# Mutating a minibinder against a bacterial Mrr-like domain

The target was a bacterial restriction system protein, annotated as containing an Mrr-like N-terminal domain.

Target sequence: MPKIRVRHGENEIELDGDLDFIAQNLKSFYERLGLVGGKTSPATLKQDILSSEKPKEKGAIPTPVEFYKSKGKTDGISQILIFGKYLEQYMDKPEFTRADVNALTSQAKFSKDIHSQYFTNAVKQGLLRMHDGGKYSLTLSAEEILSAL

Starting minibinder: SPESERLDFSDEFIRDVFFAVINGDITFEQGMRVFRMMTRESQRRMLDFIRDFLAHDQGFDPEQYRRARRLLALFERIARASQ

Predicted starting complex, target first:
Amino acid sequence: MPKIRVRHGENEIELDGDLDFIAQNLKSFYERLGLVGGKTSPATLKQDILSSEKPKEKGAIPTPVEFYKSKGKTDGISQILIFGKYLEQYMDKPEFTRADVNALTSQAKFSKDIHSQYFTNAVKQGLLRMHDGGKYSLTLSAEEILSAL
Amino acid sequence: SPESERLDFSDEFIRDVFFAVINGDITFEQGMRVFRMMTRESQRRMLDFIRDFLAHDQGFDPEQYRRARRLLALFERIARASQ
Repeated sequence: MPKIRVRHGENEIELDGDLDFIAQNLKSFYERLGLVGGKTSPATLKQDILSSEKPKEKGAIPTPVEFYKSKGKTDGISQILIFGKYLEQYMDKPEFTRADVNALTSQAKFSKDIHSQYFTNAVKQGLLRMHDGGKYSLTLSAEEILSAL
Repeated sequence: SPESERLDFSDEFIRDVFFAVINGDITFEQGMRVFRMMTRESQRRMLDFIRDFLAHDQGFDPEQYRRARRLLALFERIARASQ
């Protein structure tokens, strides 16, 4: 069972699986650190000759505050959905905790943590699904709300 | 209660009490008892929090909003009576 552990500075990744899986995730790891030029998977490298029609302006990950402000909603439940989407989309955390969300609100310089009651109500409204260990995930209803922002 | 016997509560505790009342986890009377124990400053922060909660759509259900409005009225009455 192939297994590799790679560390660069304070960043570290450990991968366990077949070689193609390992290669793909190592490439993604180094791309996030800015250590690899270009923006392509191995398969896409062969296509670069033929197609550059997709301007990849998503190379820069927005900050949590930039992402939050782009959505235009400020109530506590909306904040959970927006930061939850950030965790899922940019941090590969489709299951997140209250602490994960509040770490992002702290980065965005919010004066107060989002109270646990907002998470409880979001679950009751069908916007979050609760998992073991105090984890939450976005439901389809939450995705519909987020897409309309 | 004499002001020297009142307690200064954190914003986190103030929010815990408010949500406990509007959810029905504690009674209005229990909430009022805690409010009477607060310093005037803590009472002011509680009132400001409830007013802000009610001024915006927070995505809570109608029963929670009805209880919040009733609680605000009760707390305002207590705060006025202690002037």

All structures and outcomes described here are computational predictions, and none was measured in the laboratory.

## The first helix and the long loop

The first candidate made two mutations in the binder, F19Y/G59V. F19, in the first helix, had packed against target H115, Q117 and Y118, while G59, in the loop between the third and fourth helices, had hydrogen-bonded through its backbone to target Q125. The modelled interface deteriorated, and the starting design remained the template, the best design so far on which each candidate was built. The complex could no longer be placed reliably. Tyrosine adds a hydroxyl that needs room and a partner, and valine cannot adopt some of the backbone angles open to glycine, so either might have been responsible.

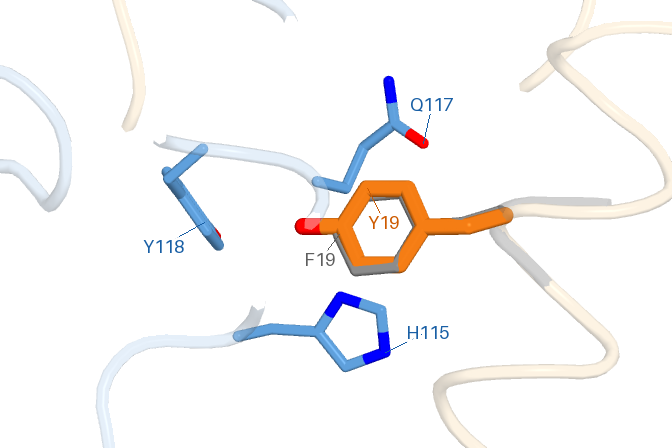
F19Y laid onto the template's pose, with the old side chain in gray, the new one in orange and target H115, Q117 and Y118 in blue. Only one of the repeated predictions is pictured each time, with dashes for its possible hydrogen bonds; the discussion ignores those that don't recur across predictions.

D57T changed a loop residue that had only grazed target D75. This also made the modelled interface deteriorate, leaving no dependable pose. So faint a contact does not explain the result, although a β-branched threonine may have altered the loop's preferred shape.

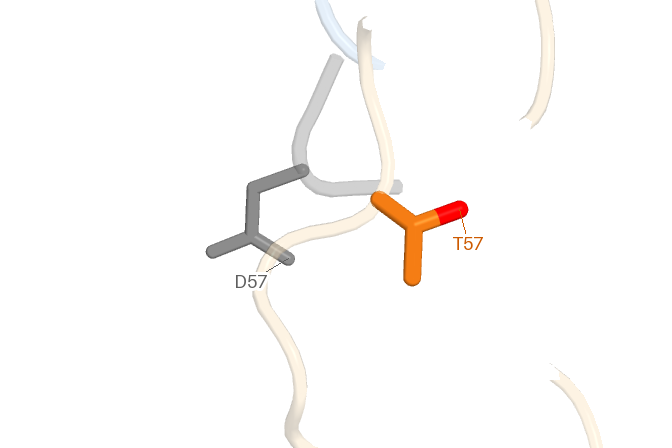
D57T laid onto the template's pose, with no target residue near enough to be drawn.

In E12R/F53I, the first mutation replaced a glutamate that formed a salt bridge with target R98, and the second a third-helix residue that brushed target Y118. The modelled interface deteriorated, and the binder's position became uncertain. Arginine at 12 would face another positive charge, a plausible source of repulsion, but the smaller side chain at 53 could also have disturbed the binder's own packing.

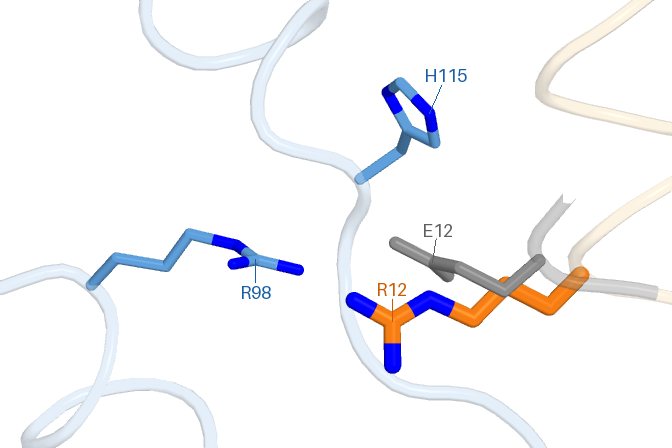
E12R with target R98 and H115.

F19K altered only the ring that lay against target H115, Q117 and Y118. Again the modelled interface deteriorated, with no trustworthy arrangement of the two proteins. A flexible, charged lysine probably could not replace the flat, nonpolar surface that phenylalanine offered these residues.

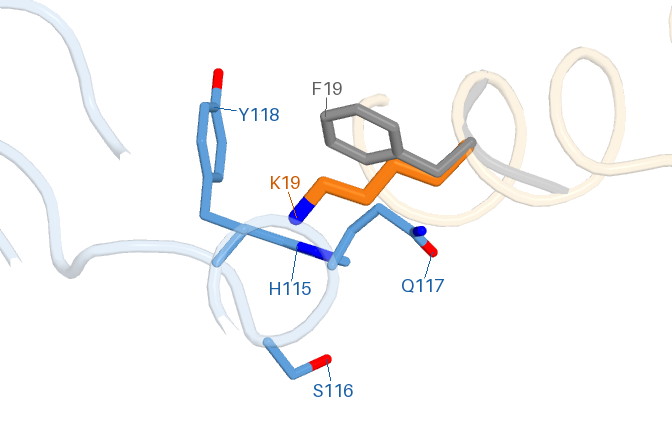
F19K laid onto the template's pose, beside target H115, S116, Q117 and Y118.

D16Q/N23T changed two polar residues on the same face of the first helix. D16 had hydrogen-bonded to target H115, and N23 to target Q117. The modelled interface deteriorated and the pose was unresolved. Both replacements can form hydrogen bonds, but glutamine is longer than aspartate and threonine has less reach than asparagine, so one or both may have missed its partner.

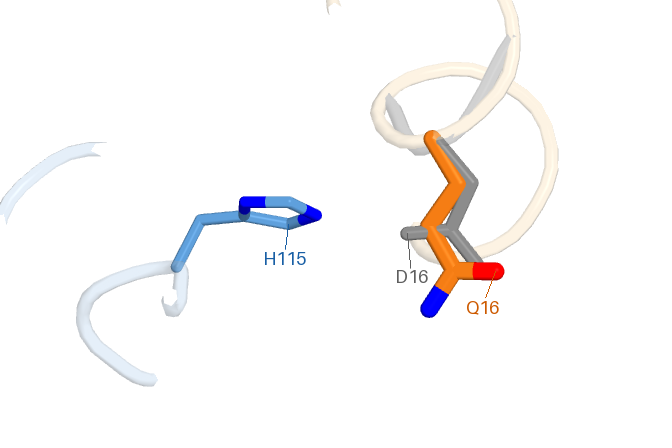
D16Q laid onto the template's pose, next to target H115.

## The charged residues of the first helix

E12D shortened the side chain that formed the salt bridge with target R98, keeping its charge. The modelled interface improved, and this candidate became the template. D12 had no persistent contact with the target, so the contacts do not account for the gain. The result did suggest that the salt bridge was dispensable in this setting.

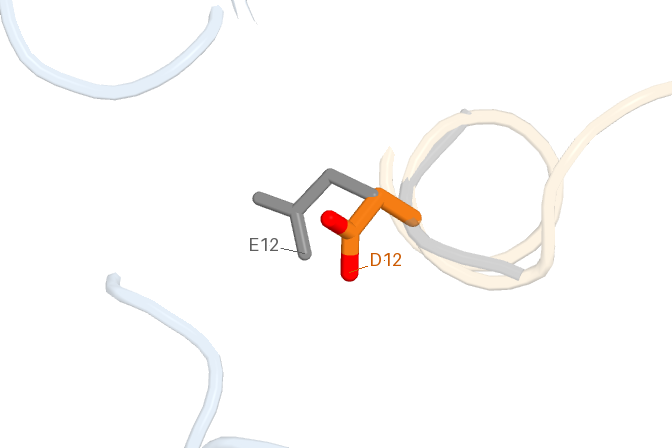
E12D with the previous binder laid onto the new pose, and no target residue close enough to appear.

D16L put a nonpolar residue in place of the aspartate that hydrogen-bonded to target H115. The modelled interface deteriorated sharply, and no reliable pose emerged. Leucine is of broadly similar size but has neither a charge nor a hydrogen-bonding side chain, which suggests that filling the space was not enough.

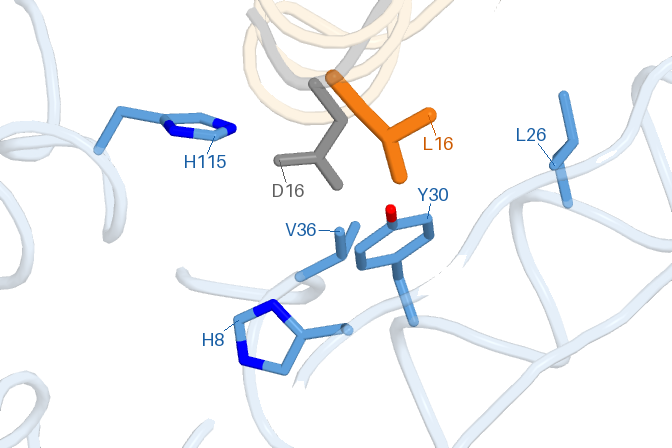
D16L with target H8, L26, Y30, V36 and H115.

D16T replaced the same partner of target H115 with a small, neutral polar residue. The modelled interface deteriorated here too. T16 still hydrogen-bonded to H115, but the binder shifted, and its D12 picked up a salt bridge with target R98. Keeping the hydrogen bond therefore did not preserve what aspartate provided, perhaps because the charge or geometry of the carboxylate also mattered.

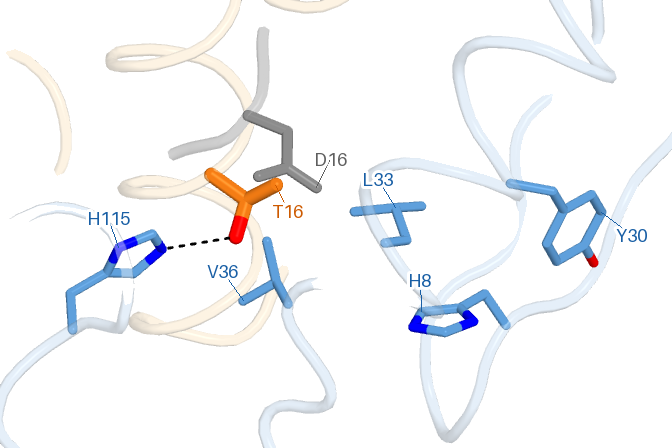
D16T among target H8, Y30, L33, V36 and H115.

D16W/Q64T combined a further mutation of that aspartate with one in the fourth helix, where Q64 had hydrogen-bonded to target N121. A large deterioration of the modelled interface followed, and the binder could not be positioned with confidence. Tryptophan is bulky and lacks the carboxylate, while threonine may have been too short to reach N121. Their shares of the loss cannot be separated.

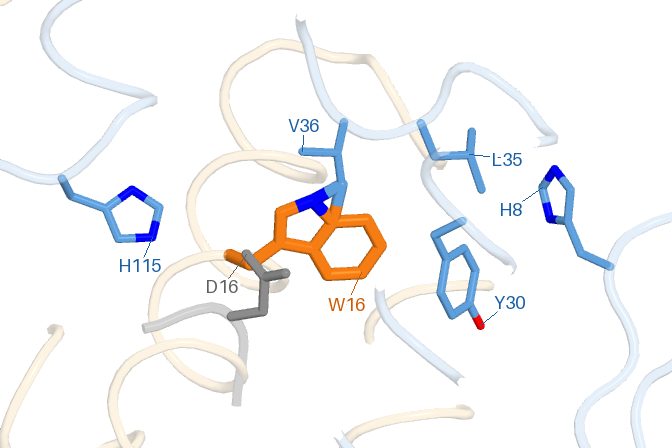
D16W with target H8, Y30, L35, V36 and H115.

R15E reversed a charge in the first helix. R15 had hydrogen-bonded to the backbone of target D113 and packed against target H115, while lying close to the positive charge of target R98. The modelled interface improved greatly, and R15E joined E12D in the template.

E15 still packed against H115, though the bond to D113 was gone. The likely benefit was electrostatic, since an acid now stood where two arginines had been close together. Contacts also changed well away from the mutation. Binder F49 came to rest on target Y118 and binder H56 on target D75, and binder Q58 left Y118 and hydrogen-bonded to the backbone of target I77. Meanwhile, binder F60 lost its packing on target Q117, and binder Q64 its bond to target N121. The gain may have owed something to this rearrangement as well.

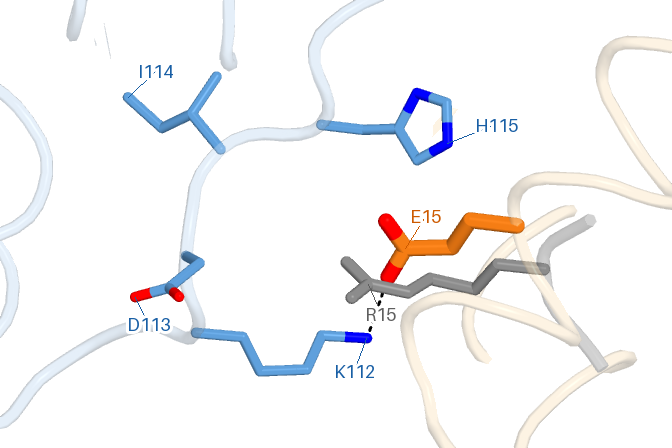
R15E beside target K112, D113, I114 and H115.

## Position 58 and the target surface around D75

Q58Y placed an aromatic ring in the binder's loop. In the template, Q58 packed against target D75 and I77, hydrogen-bonded to the backbone of target G76 and I77, and used its own backbone to bond with target Q125. The modelled interface deteriorated markedly. Y58 lay against target D75, G76 and Y118, with its backbone now bonded to target N121. The pose shifted, and binder D16 lost a hydrogen bond to target H8 while binder Q30 parted from target K3. The large, rigid ring may have fitted only by displacing the loop.

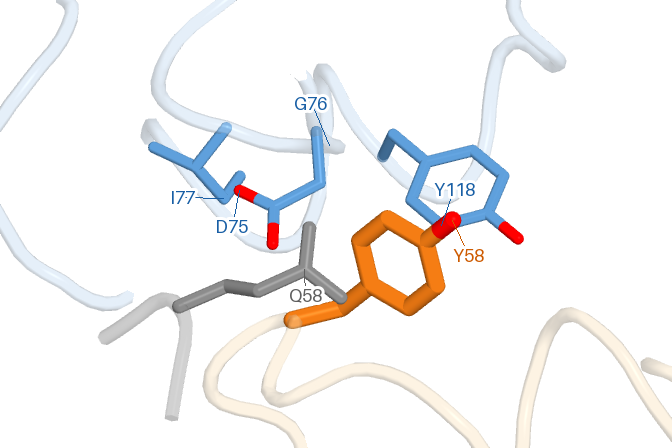
Q58Y with target D75, G76, I77 and Y118.

D12E/Q58I restored the original glutamate at 12, where aspartate had by now come to pack against target H8, and replaced the same well-connected loop glutamine with isoleucine. The modelled interface improved. This became the template, differing from the start by R15E/Q58I.

E12 regained its salt bridge with target R98, and I58 packed against target D75. In the shifted pose, binder D57 hydrogen-bonded to the backbone of target G76 and both bonded to and packed against target Y118. A compact residue at 58 may have let its neighbour settle there, but neither mutation can be credited alone. The contacts with target H8 and K3 disappeared here too, so their loss was unlikely to explain the Q58Y result by itself.

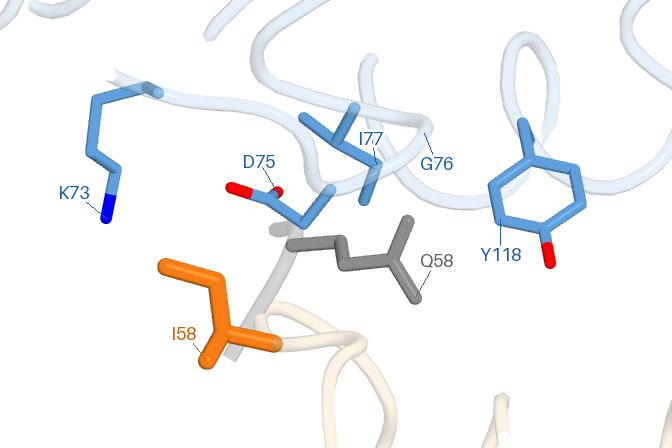
Q58I with target K73, D75, G76, I77 and Y118.

## The contacts around target H115, Q117 and Y118

N23H replaced the first-helix asparagine that hydrogen-bonded to target Q117. The modelled interface deteriorated substantially. H23 kept a hydrogen bond to Q117 and packed against it as well, but binder Q64 lost the bond to target N121 that it had recovered in the template. The larger ring may have satisfied its neighbour at the expense of the fit elsewhere, so extra local contact was a poor guide to the whole.

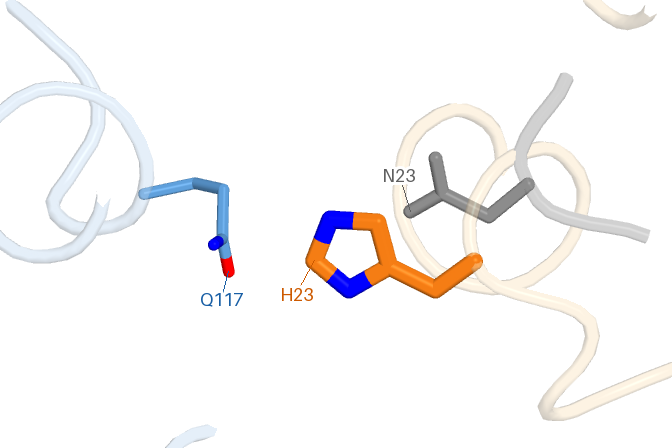
N23H next to target Q117.

E5L/F19W paired a mutation near the binder's N terminus, where E5 had no lasting target contact, with an enlargement of the ring on target H115, Q117 and Y118. The modelled interface deteriorated. L5 made no lasting contact either, and W19 packed on the same residues as before, in a shifted pose. Tryptophan's bulk may have moved the helix, though an indirect effect of E5L cannot be excluded.

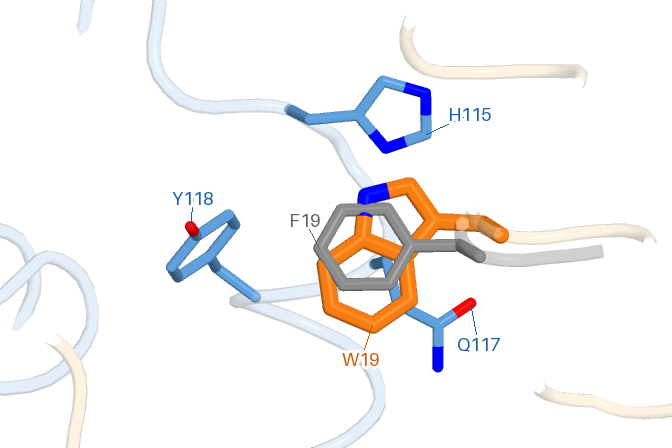
F19W against target H115, Q117 and Y118.

L7F/D16Q changed another N-terminal residue with no regular target contact, along with the aspartate bonded to target H115. Once more the modelled interface deteriorated. F7 reached target K27 and Q16 kept the hydrogen bond to H115, while the binder moved on the target. This resembled D16T, where a neutral residue also held the bond without matching aspartate, although here the new phenylalanine could have contributed.

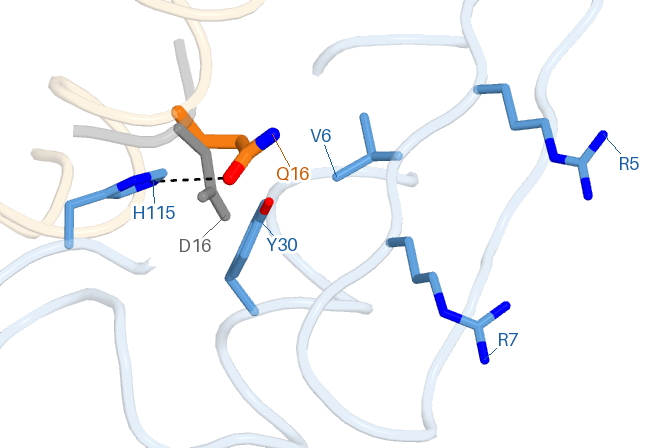
D16Q with target R5, V6, R7, Y30 and H115.

F60Y added a hydroxyl to the loop phenylalanine that packed against target Y118 and N121. The deterioration in the modelled interface was large. Y60 gave up that packing and instead hydrogen-bonded through its backbone to target Q125. As the pose shifted, binder D57 lost its hold on target G76 and Y118, while binder F49 and F53 moved onto Y118 and binder I58 onto target I77. The original site probably had no room or partner for a hydroxyl, and the replacement contacts did not compensate.

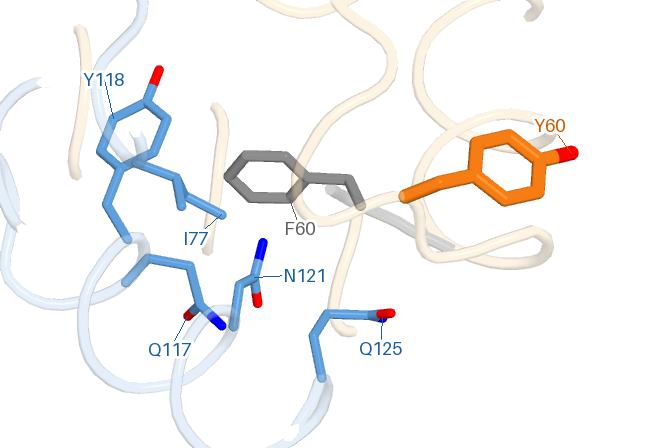
F60Y with target I77, Q117, Y118, N121 and Q125.

L7I/D57E made two conservative mutations. L7 had no consistent target contact, whereas D57 hydrogen-bonded to the backbone of target G76, bonded to and packed against target Y118, and sat near the like charge of target D75. The modelled interface was essentially unchanged, and the template was kept. I7 also stayed clear of the target. In a shifted pose, E57 retained the G76 bond and the Y118 packing, lost the Y118 hydrogen bond, and packed against D75, with the two negative charges still close. Either acid seemed acceptable at 57.

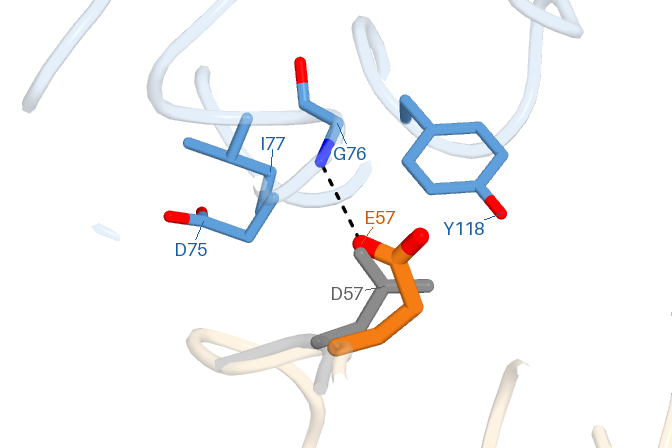
D57E with target D75, G76, I77 and Y118.

F19Q exchanged the ring packed on target H115, Q117 and Y118 for a neutral amide. The modelled interface deteriorated severely, and no credible pose remained. Since both this mutation and F19K had lost the pose on their own, the missing aromatic surface was a likelier common cause than lysine's charge.

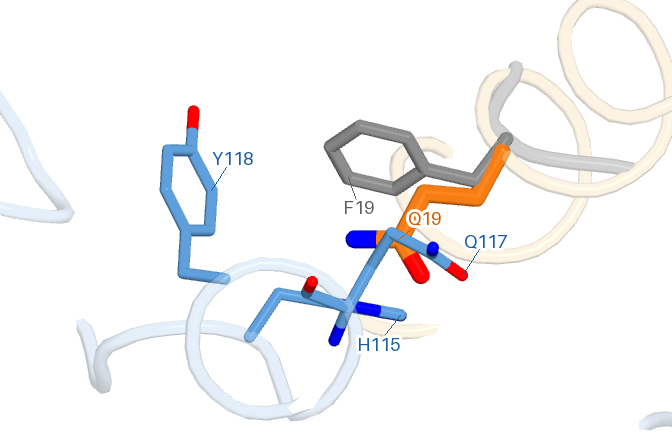
F19Q laid onto the template's pose, with target H115, Q117 and Y118.

N23D converted the amide that hydrogen-bonded to target Q117 into a carboxylate of nearly the same shape. The modelled interface deteriorated steeply. D23 made only marginal contact with Q117, and binder Q64 again lost its bond to target N121. Aspartate adds a charge and cannot donate a hydrogen bond as asparagine does. Taken with N23H, this suggests that the site needed both a donor and a small side chain.

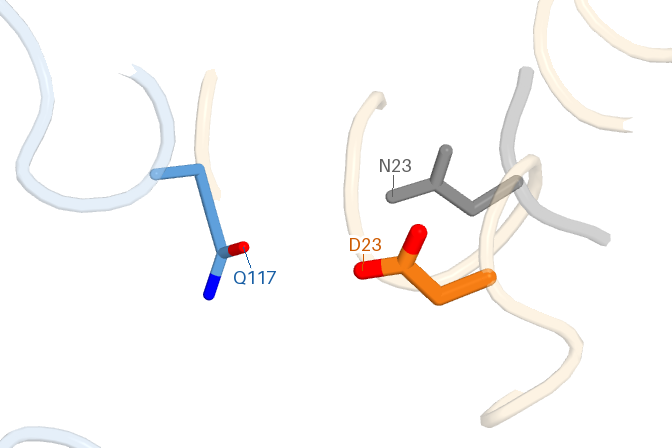
N23D next to target Q117.

## The whole interface

The best design overall was the template produced by D12E/Q58I, which carried the net mutations R15E/Q58I. Its modelled interface was greatly improved over the start and was predicted with confidence.

Final minibinder: SPESERLDFSDEFIEDVFFAVINGDITFEQGMRVFRMMTRESQRRMLDFIRDFLAHDIGFDPEQYRRARRLLALFERIARASQ

In this complex, binder E15 formed a salt bridge with target K112, and binder D11 packed against the same lysine. Binder F13 rested on target L26, and binder D61 formed a salt bridge with target K124 and a hydrogen bond with target Q125.

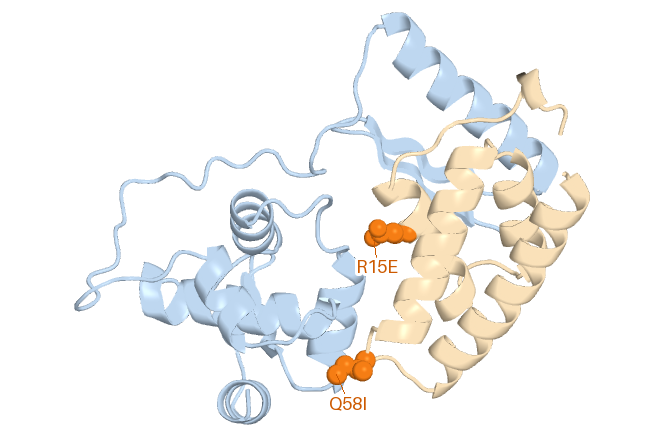
The final complex, with the target in pale blue, the binder in pale orange and the side chains that differ from the start as orange spheres.

The predictions favored a binder whose first helix presented acids to target R98, K112 and H115. Glutamate in place of arginine at binder position 15 gave the largest gain, and aspartate at 16 did better than every candidate that replaced it. Position 12 accommodated either acid, and its salt bridge was not always needed.

Around target Q117, Y118 and N121, the predictions favored phenylalanine at binder positions 19 and 60 and asparagine at 23. In the loop they favored an acid at 57, facing target G76 and Y118, and accepted isoleucine at 58 against target D75. Binder G59, D61 and Q64 completed the contacts with target Q125, K124 and N121, but none was mutated alone, so their requirements remain less certain.

The predictions argued against a positive charge near target R98, loss of the carboxylate at binder position 16, loss of the ring at 19, histidine or aspartate at 23, and tyrosine at 58 or 60. Several of these mutations kept a hydrogen bond or added new packing while the modelled interface deteriorated, so a promising local contact counted only when the rest of the binder still fitted.